# Varying an antibody Fv against cytochrome c553

An isoleucine on a helix of the target, periplasmic monoheme cytochrome c553, meets three rings from this antibody Fv: a proline, a tryptophan and a phenylalanine. All structures and changes in binding here are computed, and none has been measured.

Target sequence: MKKLLVLSTLACLSVSAFAADGATLYKKCAVCHGAKADKVYLNKVPALNTLTAAERLQYMKDYAAGKRNAYGQGAIMKINLKGLTEADFKAIEEYIESLKK

Starting Fv: VH: QVQLVQSGAEVKKPGASVKVSCKASGYTFADYPINWVRQAPGQGLEWMGWIFPLNGFTNYAQKVQGRVTMTADTSTSTAYMDLRSLRSDDTAVYYCARPEPPEDENDVDVWGQGTTVTVSS VL: DIVMTQTPLSLSVTPGQPASISCKSSQSLVDSAGETDLYWYLQKPGQPPQLLIYKVSNRYSGVPDRFSGSGSGTDFTLKISRVEAEDVGIYYCMQDNVDGKTFGQGTKVEIK

Predicted starting complex, target first:
Amino acid sequence: MKKLLVLSTLACLSVSAFAADGATLYKKCAVCHGAKADKVYLNKVPALNTLTAAERLQYMKDYAAGKRNAYGQGAIMKINLKGLTEADFKAIEEYIESLKK
Amino acid sequence: QVQLVQSGAEVKKPGASVKVSCKASGYTFADYPINWVRQAPGQGLEWMGWIFPLNGFTNYAQKVQGRVTMTADTSTSTAYMDLRSLRSDDTAVYYCARPEPPEDENDVDVWGQGTTVTVSS
Amino acid sequence: DIVMTQTPLSLSVTPGQPASISCKSSQSLVDSAGETDLYWYLQKPGQPPQLLIYKVSNRYSGVPDRFSGSGSGTDFTLKISRVEAEDVGIYYCMQDNVDGKTFGQGTKVEIK
């Protein structure tokens, strides 16, 4: 009778780790890129939802490494990605992809 | 008509601090970093860092790291550069600037008039 | 840290004659997006710097067409096809990468 509650407890731990992921990480991105990843920032930075999943992931890696300065925004993007891991980038990317539908 | 207007000249003793202000007008202050650049007498230009007023993030040049604090007040559209533990080789003209790389017609490169800071005993 | 080296540091030019200033970076300035953020500034006596050339070869608004920029990778050149009296001042190249900005030492241009 309590077997589903044990699974629910394990799922709550998984949800706790999941709840700390993409949507939470994206909140600070939304200031510039919009809540639905659909904002053209400064009339020149394309909306994130117009990029491919592979592009978004690769560009976050490039910005974090200081390798990309598209639209003159590399310094700002690098400092906003500071401390995030590749797993965090994947979580952000998956969240953005989920907003397209 | 983007303008950056800086505070007046300062004379300081070694060990003191100086705080230079930079008031912006003619654009959305929060959306563009303010850079600080200094120039010692007879010397070249030296970048000190920038502040992004939207979120208060800063990036400082290594040479001044630990002695500088850059802040911005979006309610007054004013950026500040506070340099501590002054030395005689901090004597310079200090510029604030919006050296935005031109990507479109809204990306203008604008500099303040400069603030002379003299550090002498 | 990227070092920017200008040559010559000083240049005396007869009015109407060409001038050429070299700027070399200690590493490639090309980013992963294919951008090269190399800029040229002129600082006239008693004035703040003013932008002349952005992204290697693009003239900023209001800059006369006698100014041109060229180069790639680590080697960049500013040319003035016919130097005029109003061109007197100190010319700086600048790189603008993600980690910060670096200026060359400056090239003083005078009329003789």
């Amino acid at each position: 009778m309590k077997k589903l509650l044990v699974l629910s407890t394990l799922a709550c731990l998984s949800v706790s780790a999941f709840a700390a992921d993409g949507a939470t990480l994206y909140k600070k991105c939304a200031v510039c890129h919009g809540a639905k990843a659909d904002k053209v920032y400064l009339n020149k930075v394309p909306a994130l939802n117009t990029l491919t999943a592979a592009e978004r992931l690769q560009y976050m890696k490039d910005y974090a490494a200081g390798k990309r300065n598209a639209y003159g925004q590399g310094a700002i993007m690098k400092i906003n990605l500071k401390g995030l891991t590749e797993a965090d980038f994947k979580a952000i990317e998956e969240y953005i992809e989920s907003l397209k539908k | 008509q983007v303008q950056l207007v800086q505070s007046g000249a300062e004379v300081k003793k070694p060990g003191a601090s100086v705080k230079v202000s930079c008031k912006a007008s003619g654009y959305t202050f929060a959306d563009y970093p303010i850079n600080w650049v200094r120039q010692a007498p007879g010397q070249g230009l030296e970048w000190m860092g920038w502040i992004f007023p939207l979120n208060g993030f800063t990036n400082y040049a290594q040479k001044v790291q630990g002695r500088v604090t850059m802040t911005a007040d979006t309610s007054t559209s004013t950026a500040y550069m506070d340099l501590r533990s002054l030395r005689s080789d901090d004597t310079a003209v200090y510029y604030c600037a919006r050296p935005e790389p031109p990507e479109d017609e809204n990306d203008v490169d604008v500099w303040g008039q400069g603030t002379t800071v003299t550090v002498s005993s | 840290d990227i070092v920017m080296t200008q040559t010559p540091l000083s240049l005396s030019v007869t009015p109407g004659q060409p001038a050429s200033i070299s700027c070399k970076s200690s590493q490639s300035l090309v980013d992963s997006a294919g951008e090269t953020d190399l800029y040229w500034y002129l600082q006239k006596p008693g004035q703040p710097p003013q932008l002349l050339i952005y992204k290697v070869s693009n003239r900023y608004s209001g800059v006369p067409d006698r100014f041109s920029g060229s180069g790639s990778g680590t080697d960049f050149t500013l040319k003035i096809s016919r130097v005029e009296a109003e061109d007197v001042g100190i010319y700086y190249c600048m790189q603008d990468n993600v980690d910060g900005k670096t200026f060359g030492q400056g090239t003083k241009v005078e009329i003789k």

HC and LC mark the binder's heavy and light chains, each numbered sequentially. At the start, CDR-H2 covers that isoleucine, target Ile76, along with target Val31 and Ile79. CDR-H3 faces target Lys44, and CDR-L1 follows the loop around target Asn69. Each round is compared with the parent sequence, meaning the best design so far.

## The light chain beside target Asn69

Round 1 tries LC N97S, at a CDR-L3 asparagine with no steady target contact. The prediction: probably a neutral change. Serine finds no lasting partner either, which may be why the swap matters so little. The parent sequence stays.

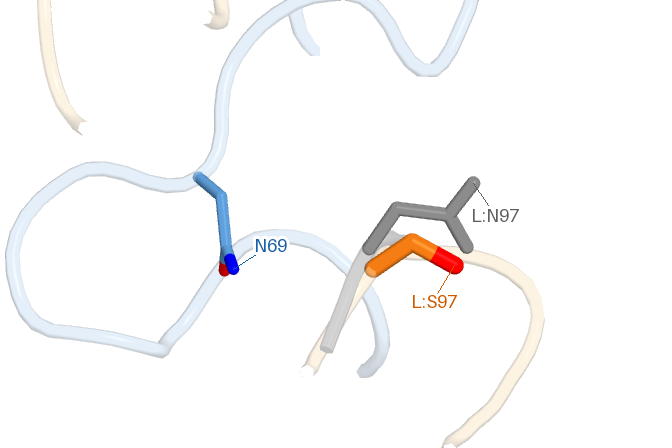
LC N97S near target Asn69, with the old side chain gray, the new one orange and target residues blue. In every panel, a dashed line is a polar contact in that particular model; only those that persist from model to model count as bonds in the text.

Round 2 is LC D31S. This CDR-L1 aspartate rests against target Arg68 and Asn69 and hydrogen-bonds to the Asn69 backbone. So, versus the parent sequence, the variant is predicted to bind far more weakly. It has no reliable pose from which to read contacts, but serine may be too short to hold the loop as aspartate does.

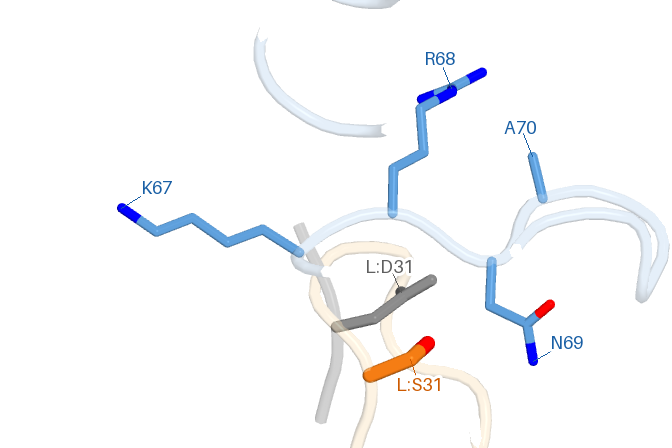
LC D31S beside target Lys67, Arg68, Asn69 and Ala70.

## CDR-H2 and the nonpolar patch

Round 3 makes HC N55F, where the asparagine only grazes target Asn80. The mutation is expected to make the Fv a far tighter binder, and it is carried forward. The ring lies against target Val31 and Cys32, plausibly burying nonpolar surface that a small amide leaves open. Elsewhere, HC Asp31 gains packing and a hydrogen bond with target Tyr41, while HC Trp50 loses contact with target Ile76.

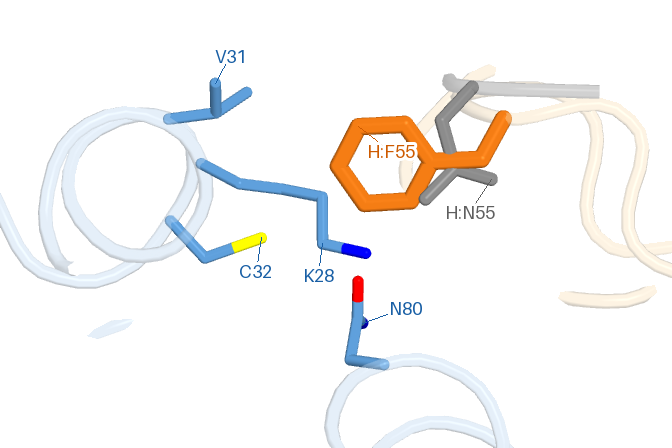
HC N55F with target Lys28, Val31, Cys32 and Asn80.

Round 4, HC F52I, replaces the phenylalanine that sits on target Ile76. The variant's computed affinity is far lower than that of the parent sequence. No dependable bound structure emerges, so I can only suggest that a shorter, branched side chain cannot stand in for the broad ring.

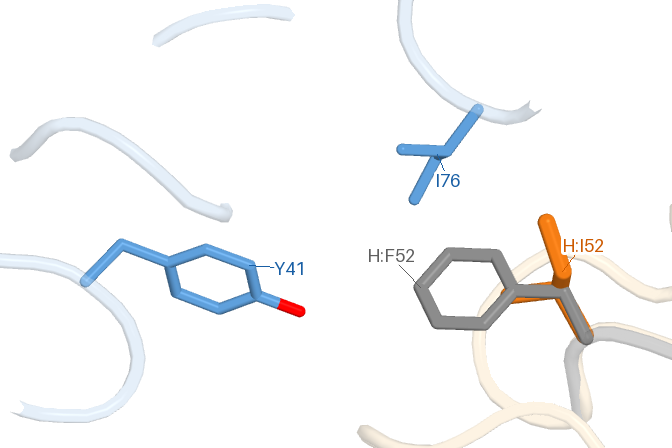
HC F52I with target Tyr41 and Ile76.

## Polar contacts at target Lys44 and Asn69

Round 5 tests HC D107G, at an aspartate that forms a salt bridge with target Lys44. Against the parent sequence, it likely ties on predicted binding. Glycine has no steady contact, but HC Glu100 also pairs with that lysine in the parent sequence, so one bridge may be spare.

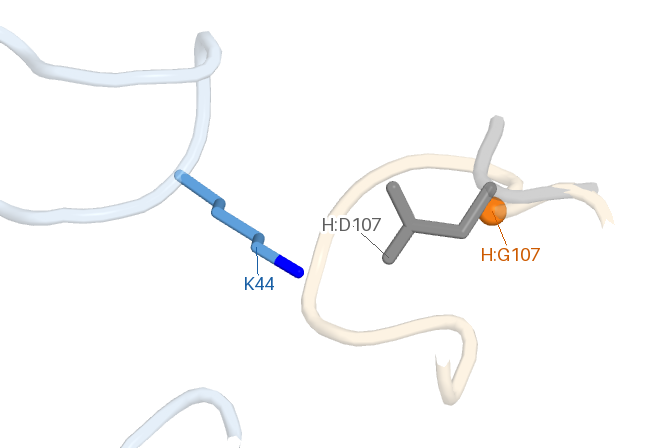
HC D107G next to target Lys44.

Round 6 is LC D37Q, at an aspartate hydrogen-bonded to target Asn69. As modelled, this is probably neutral. Glutamine merely brushes target Asn69, Tyr71 and Gly72. The lost bond seems to be worth little, as often happens when water can satisfy the same groups.

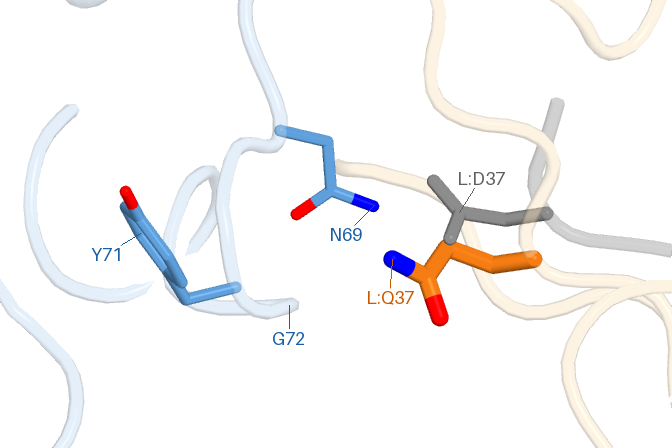
LC D37Q with target Asn69, Tyr71 and Gly72.

## The helix at target Asn80 and the charged surfaces

Round 7 combines HC F57Y with LC N97S. HC Phe57 leans on target Ile79 and Asn80, while LC Asn97 now just skims target Asn69. This variant is predicted to bind tighter, and both mutations join the parent sequence.

Tyrosine keeps the old packing, reaches target Ile76 and hydrogen-bonds to target Asn80, whereas LC Ser97 stays marginal. Since LC N97S alone is neutral on the starting background, the tyrosine is the likelier cause. A ring with a polar tip suits a spot where isoleucines border an amide.

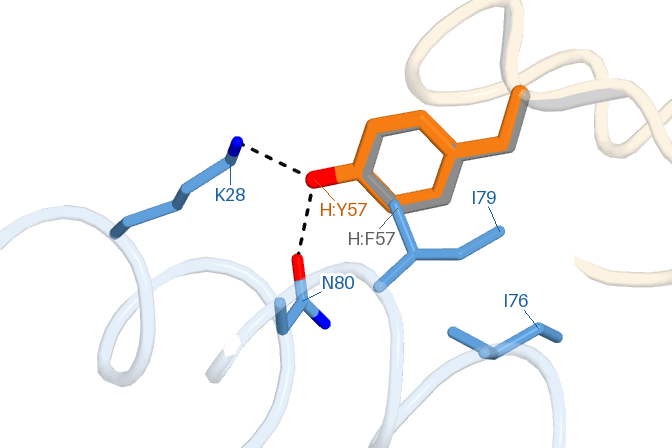
HC F57Y with target Lys28, Ile76, Ile79 and Asn80.

Round 8, LC E35D, shortens a CDR-L1 glutamate that has no regular partner on the target. Modelled binding comes out neither tighter nor looser. Aspartate keeps the charge and only glances off target Asn69, Ala70 and Tyr71, apparently too lightly to matter. The mutation is not kept.

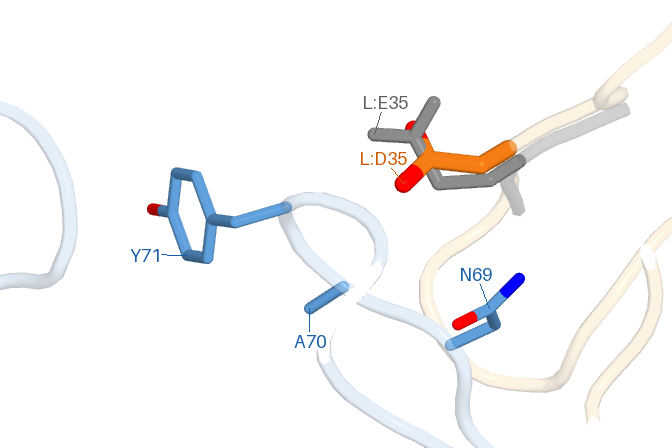
LC E35D near target Asn69, Ala70 and Tyr71.

Round 9 tries HC Y57L, at the tyrosine that spans target Ile76, Ile79 and Asn80. Predicted affinity is far lower than for the parent sequence. Leucine holds only target Ile79, so losing both the wider packing and the hydrogen bond probably explains the drop.

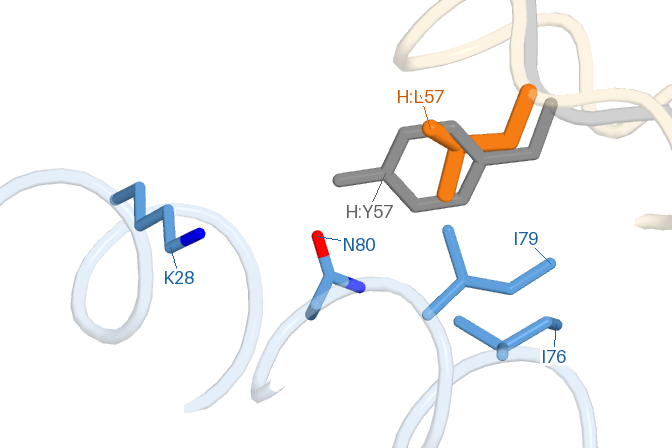
HC Y57L with target Lys28, Ile76, Ile79 and Asn80.

Round 10 is LC S32K. The serine hydrogen-bonds to target Asp62 and to the backbone of target Lys67, which it also rests against. The computed result is a likely tie with the parent sequence. Lysine lies along both residues and keeps the backbone-to-backbone bond, while LC Ala33 picks up target Ala70. That packing may offset the lost hydrogen bonds.

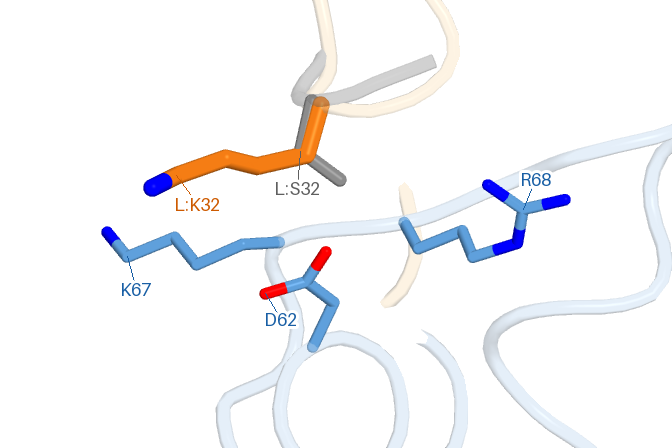
LC S32K with target Asp62, Lys67 and Arg68.

Round 11 pairs HC Y57K with HC D107E, changing the tyrosine on target Ile76, Ile79 and Asn80 and the aspartate bridged to target Lys44. The prediction: probably a far worse binder. HC Lys57 touches only target Ile79, HC Glu107 keeps the bridge and adds packing, and HC Phe55 gains target Asn80. The lost tyrosine contacts echo round 9 and may be responsible, though neither mutation is tested alone.

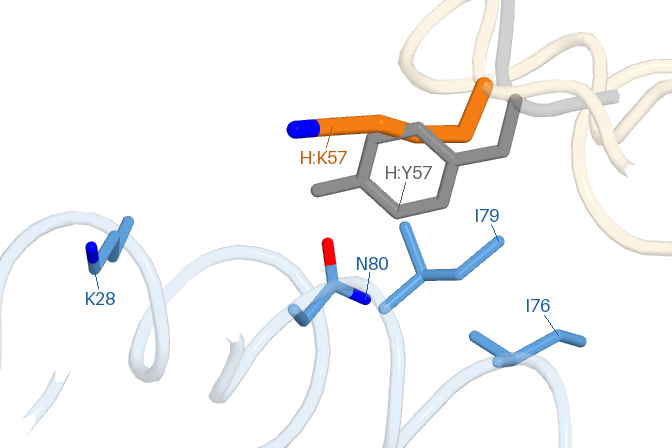
HC Y57K with target Lys28, Ile76, Ile79 and Asn80.

Round 12, HC E100D, shortens the other acid bridged to target Lys44. So, variant versus parent sequence: they are expected to bind about the same. Aspartate makes no stable contact, and HC Glu103 settles against target Tyr71. As in round 5, the remaining bridge may be enough.

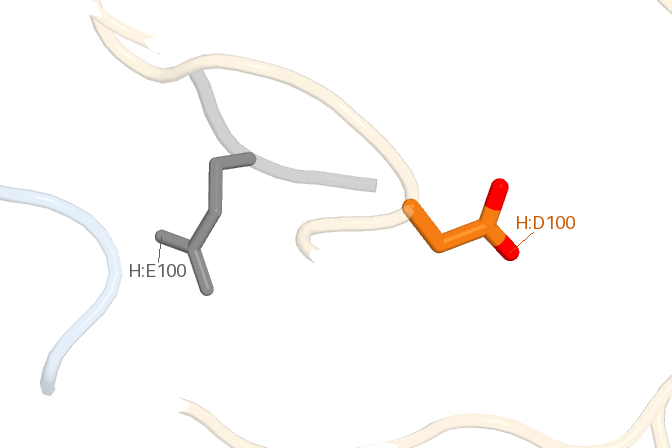
HC E100D, with the old binder laid onto the new pose and no target residue close enough to draw.

## The CDR-H2 rings and the CDR-L1 loop

Round 13 tests HC F52R, again at the ring on target Ile76. This is predicted to make the Fv a far looser binder, and its pose is too uncertain to interpret. A charged group is a poor partner for isoleucine, but nonpolar HC F52I also fares badly, so the missing ring is the simpler explanation.

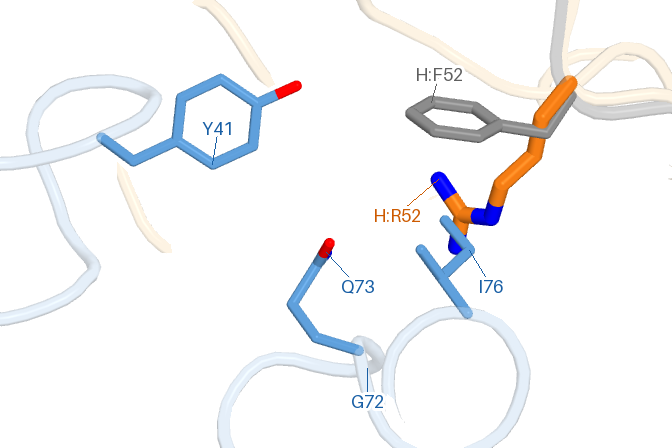
HC F52R laid onto the earlier design's pose, with target Tyr41, Gly72, Gln73 and Ile76.

Round 14 is LC D31N, at the aspartate that holds target Arg68 and Asn69. Seemingly, the variant's modelled affinity is lower than that of the parent sequence. Asparagine only grazes target Lys67 and Asn69, without the backbone hydrogen bond. LC Ala33 also loses target Arg68, while HC Glu103 gains target Tyr71. Asparagine is about the size of aspartate, which points to the carboxylate, absent from serine too, as the useful feature.

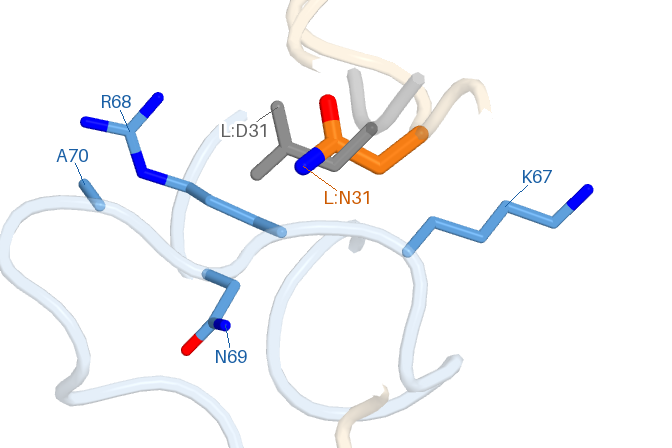
LC D31N with target Lys67, Arg68, Asn69 and Ala70.

Round 15 makes HC F55I, where the ring currently rests on target Val31. Against the parent sequence, it likely loses on predicted binding. Isoleucine hardly reaches that valine, and HC Asp31 lets go of target Tyr41, although HC Trp50 regains target Ile76. This largely reverses the contact changes of round 3, suggesting that the position needs reach as well as hydrophobicity.

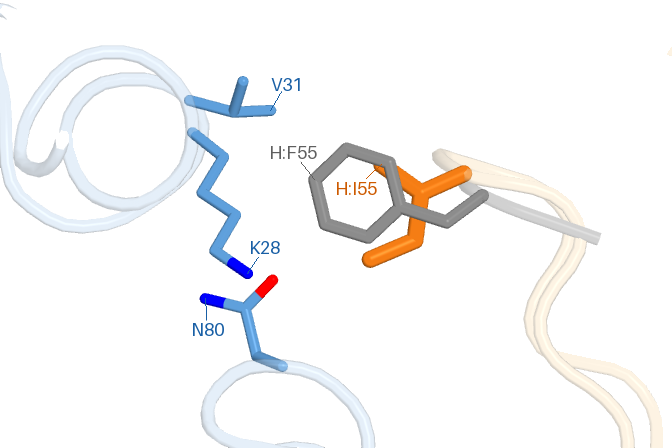
HC F55I with target Lys28, Val31 and Asn80.

Round 16, LC A33W, replaces an alanine lying against target Arg68. As computed, this is probably a worse binder. Tryptophan touches target Arg68, Ala70 and Tyr71, but hydrogen bonds disappear between LC Ser32 and target Asp62, and between the LC Asp96 backbone and target Asn69. The added bulk may push these partners apart.

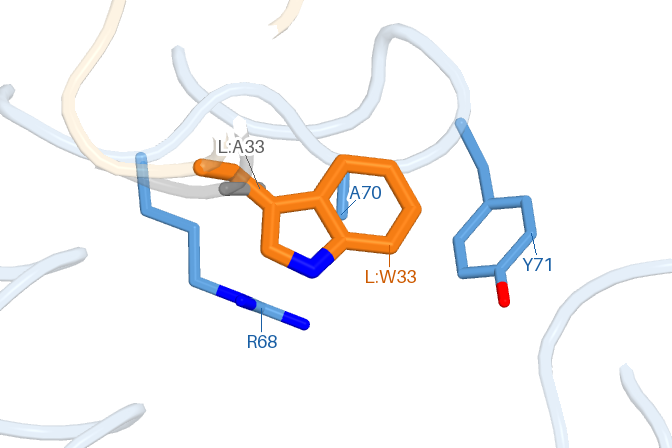
LC A33W with target Arg68, Ala70 and Tyr71.

Round 17 combines LC D37H and LC S97E. The aspartate hydrogen-bonds to target Asn69, which the serine scarcely reaches. Variant and parent sequence are predicted to bind about equally. Histidine trades the bond for packing on the same residue, glutamate finds no steady partner, and LC Ala33 loses target Arg68. Both positions look tolerant, consistent with rounds 1 and 6, although opposing effects could cancel.

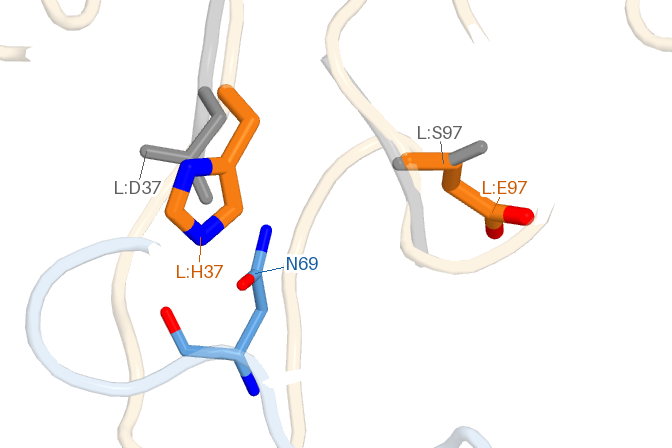
LC D37H and LC S97E beside target Asn69.

## The whole interface

The best design is the round 7 variant, carrying HC N55F, HC F57Y and LC N97S. It has a confidently modelled interface and is predicted to bind far better than the starting Fv.

Final Fv: VH: QVQLVQSGAEVKKPGASVKVSCKASGYTFADYPINWVRQAPGQGLEWMGWIFPLFGYTNYAQKVQGRVTMTADTSTSTAYMDLRSLRSDDTAVYYCARPEPPEDENDVDVWGQGTTVTVSS VL: DIVMTQTPLSLSVTPGQPASISCKSSQSLVDSAGETDLYWYLQKPGQPPQLLIYKVSNRYSGVPDRFSGSGSGTDFTLKISRVEAEDVGIYYCMQDSVDGKTFGQGTKVEIK

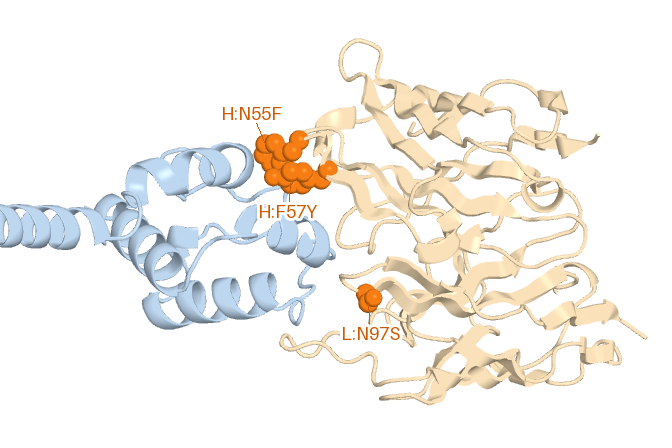
The final complex, with the target pale blue, the binder pale orange and the side chains changed by HC N55F, HC F57Y and LC N97S as orange spheres.

Above all, the predictions favor aromatic side chains in CDR-H2: HC Phe52 on target Ile76, HC Phe55 on target Val31, and HC Tyr57 across target Ile76 and Ile79 with a hydrogen bond to target Asn80. In CDR-L1, they favor LC Asp31 against target Arg68 and Asn69, with a small residue such as LC Ala33 nearby.

They leave room for the substitutions tried at LC positions 32, 35, 37 and 97. Either CDR-H3 salt bridge to target Lys44 appears dispensable, but removing both is untested. The contacts of LC Val98 and LC Asp99 around target Lys78 also go untested.

What the predictions advise against is swapping those CDR-H2 rings for aliphatic or charged side chains, removing the carboxylate of LC Asp31, or crowding LC position 33 with something as large as tryptophan.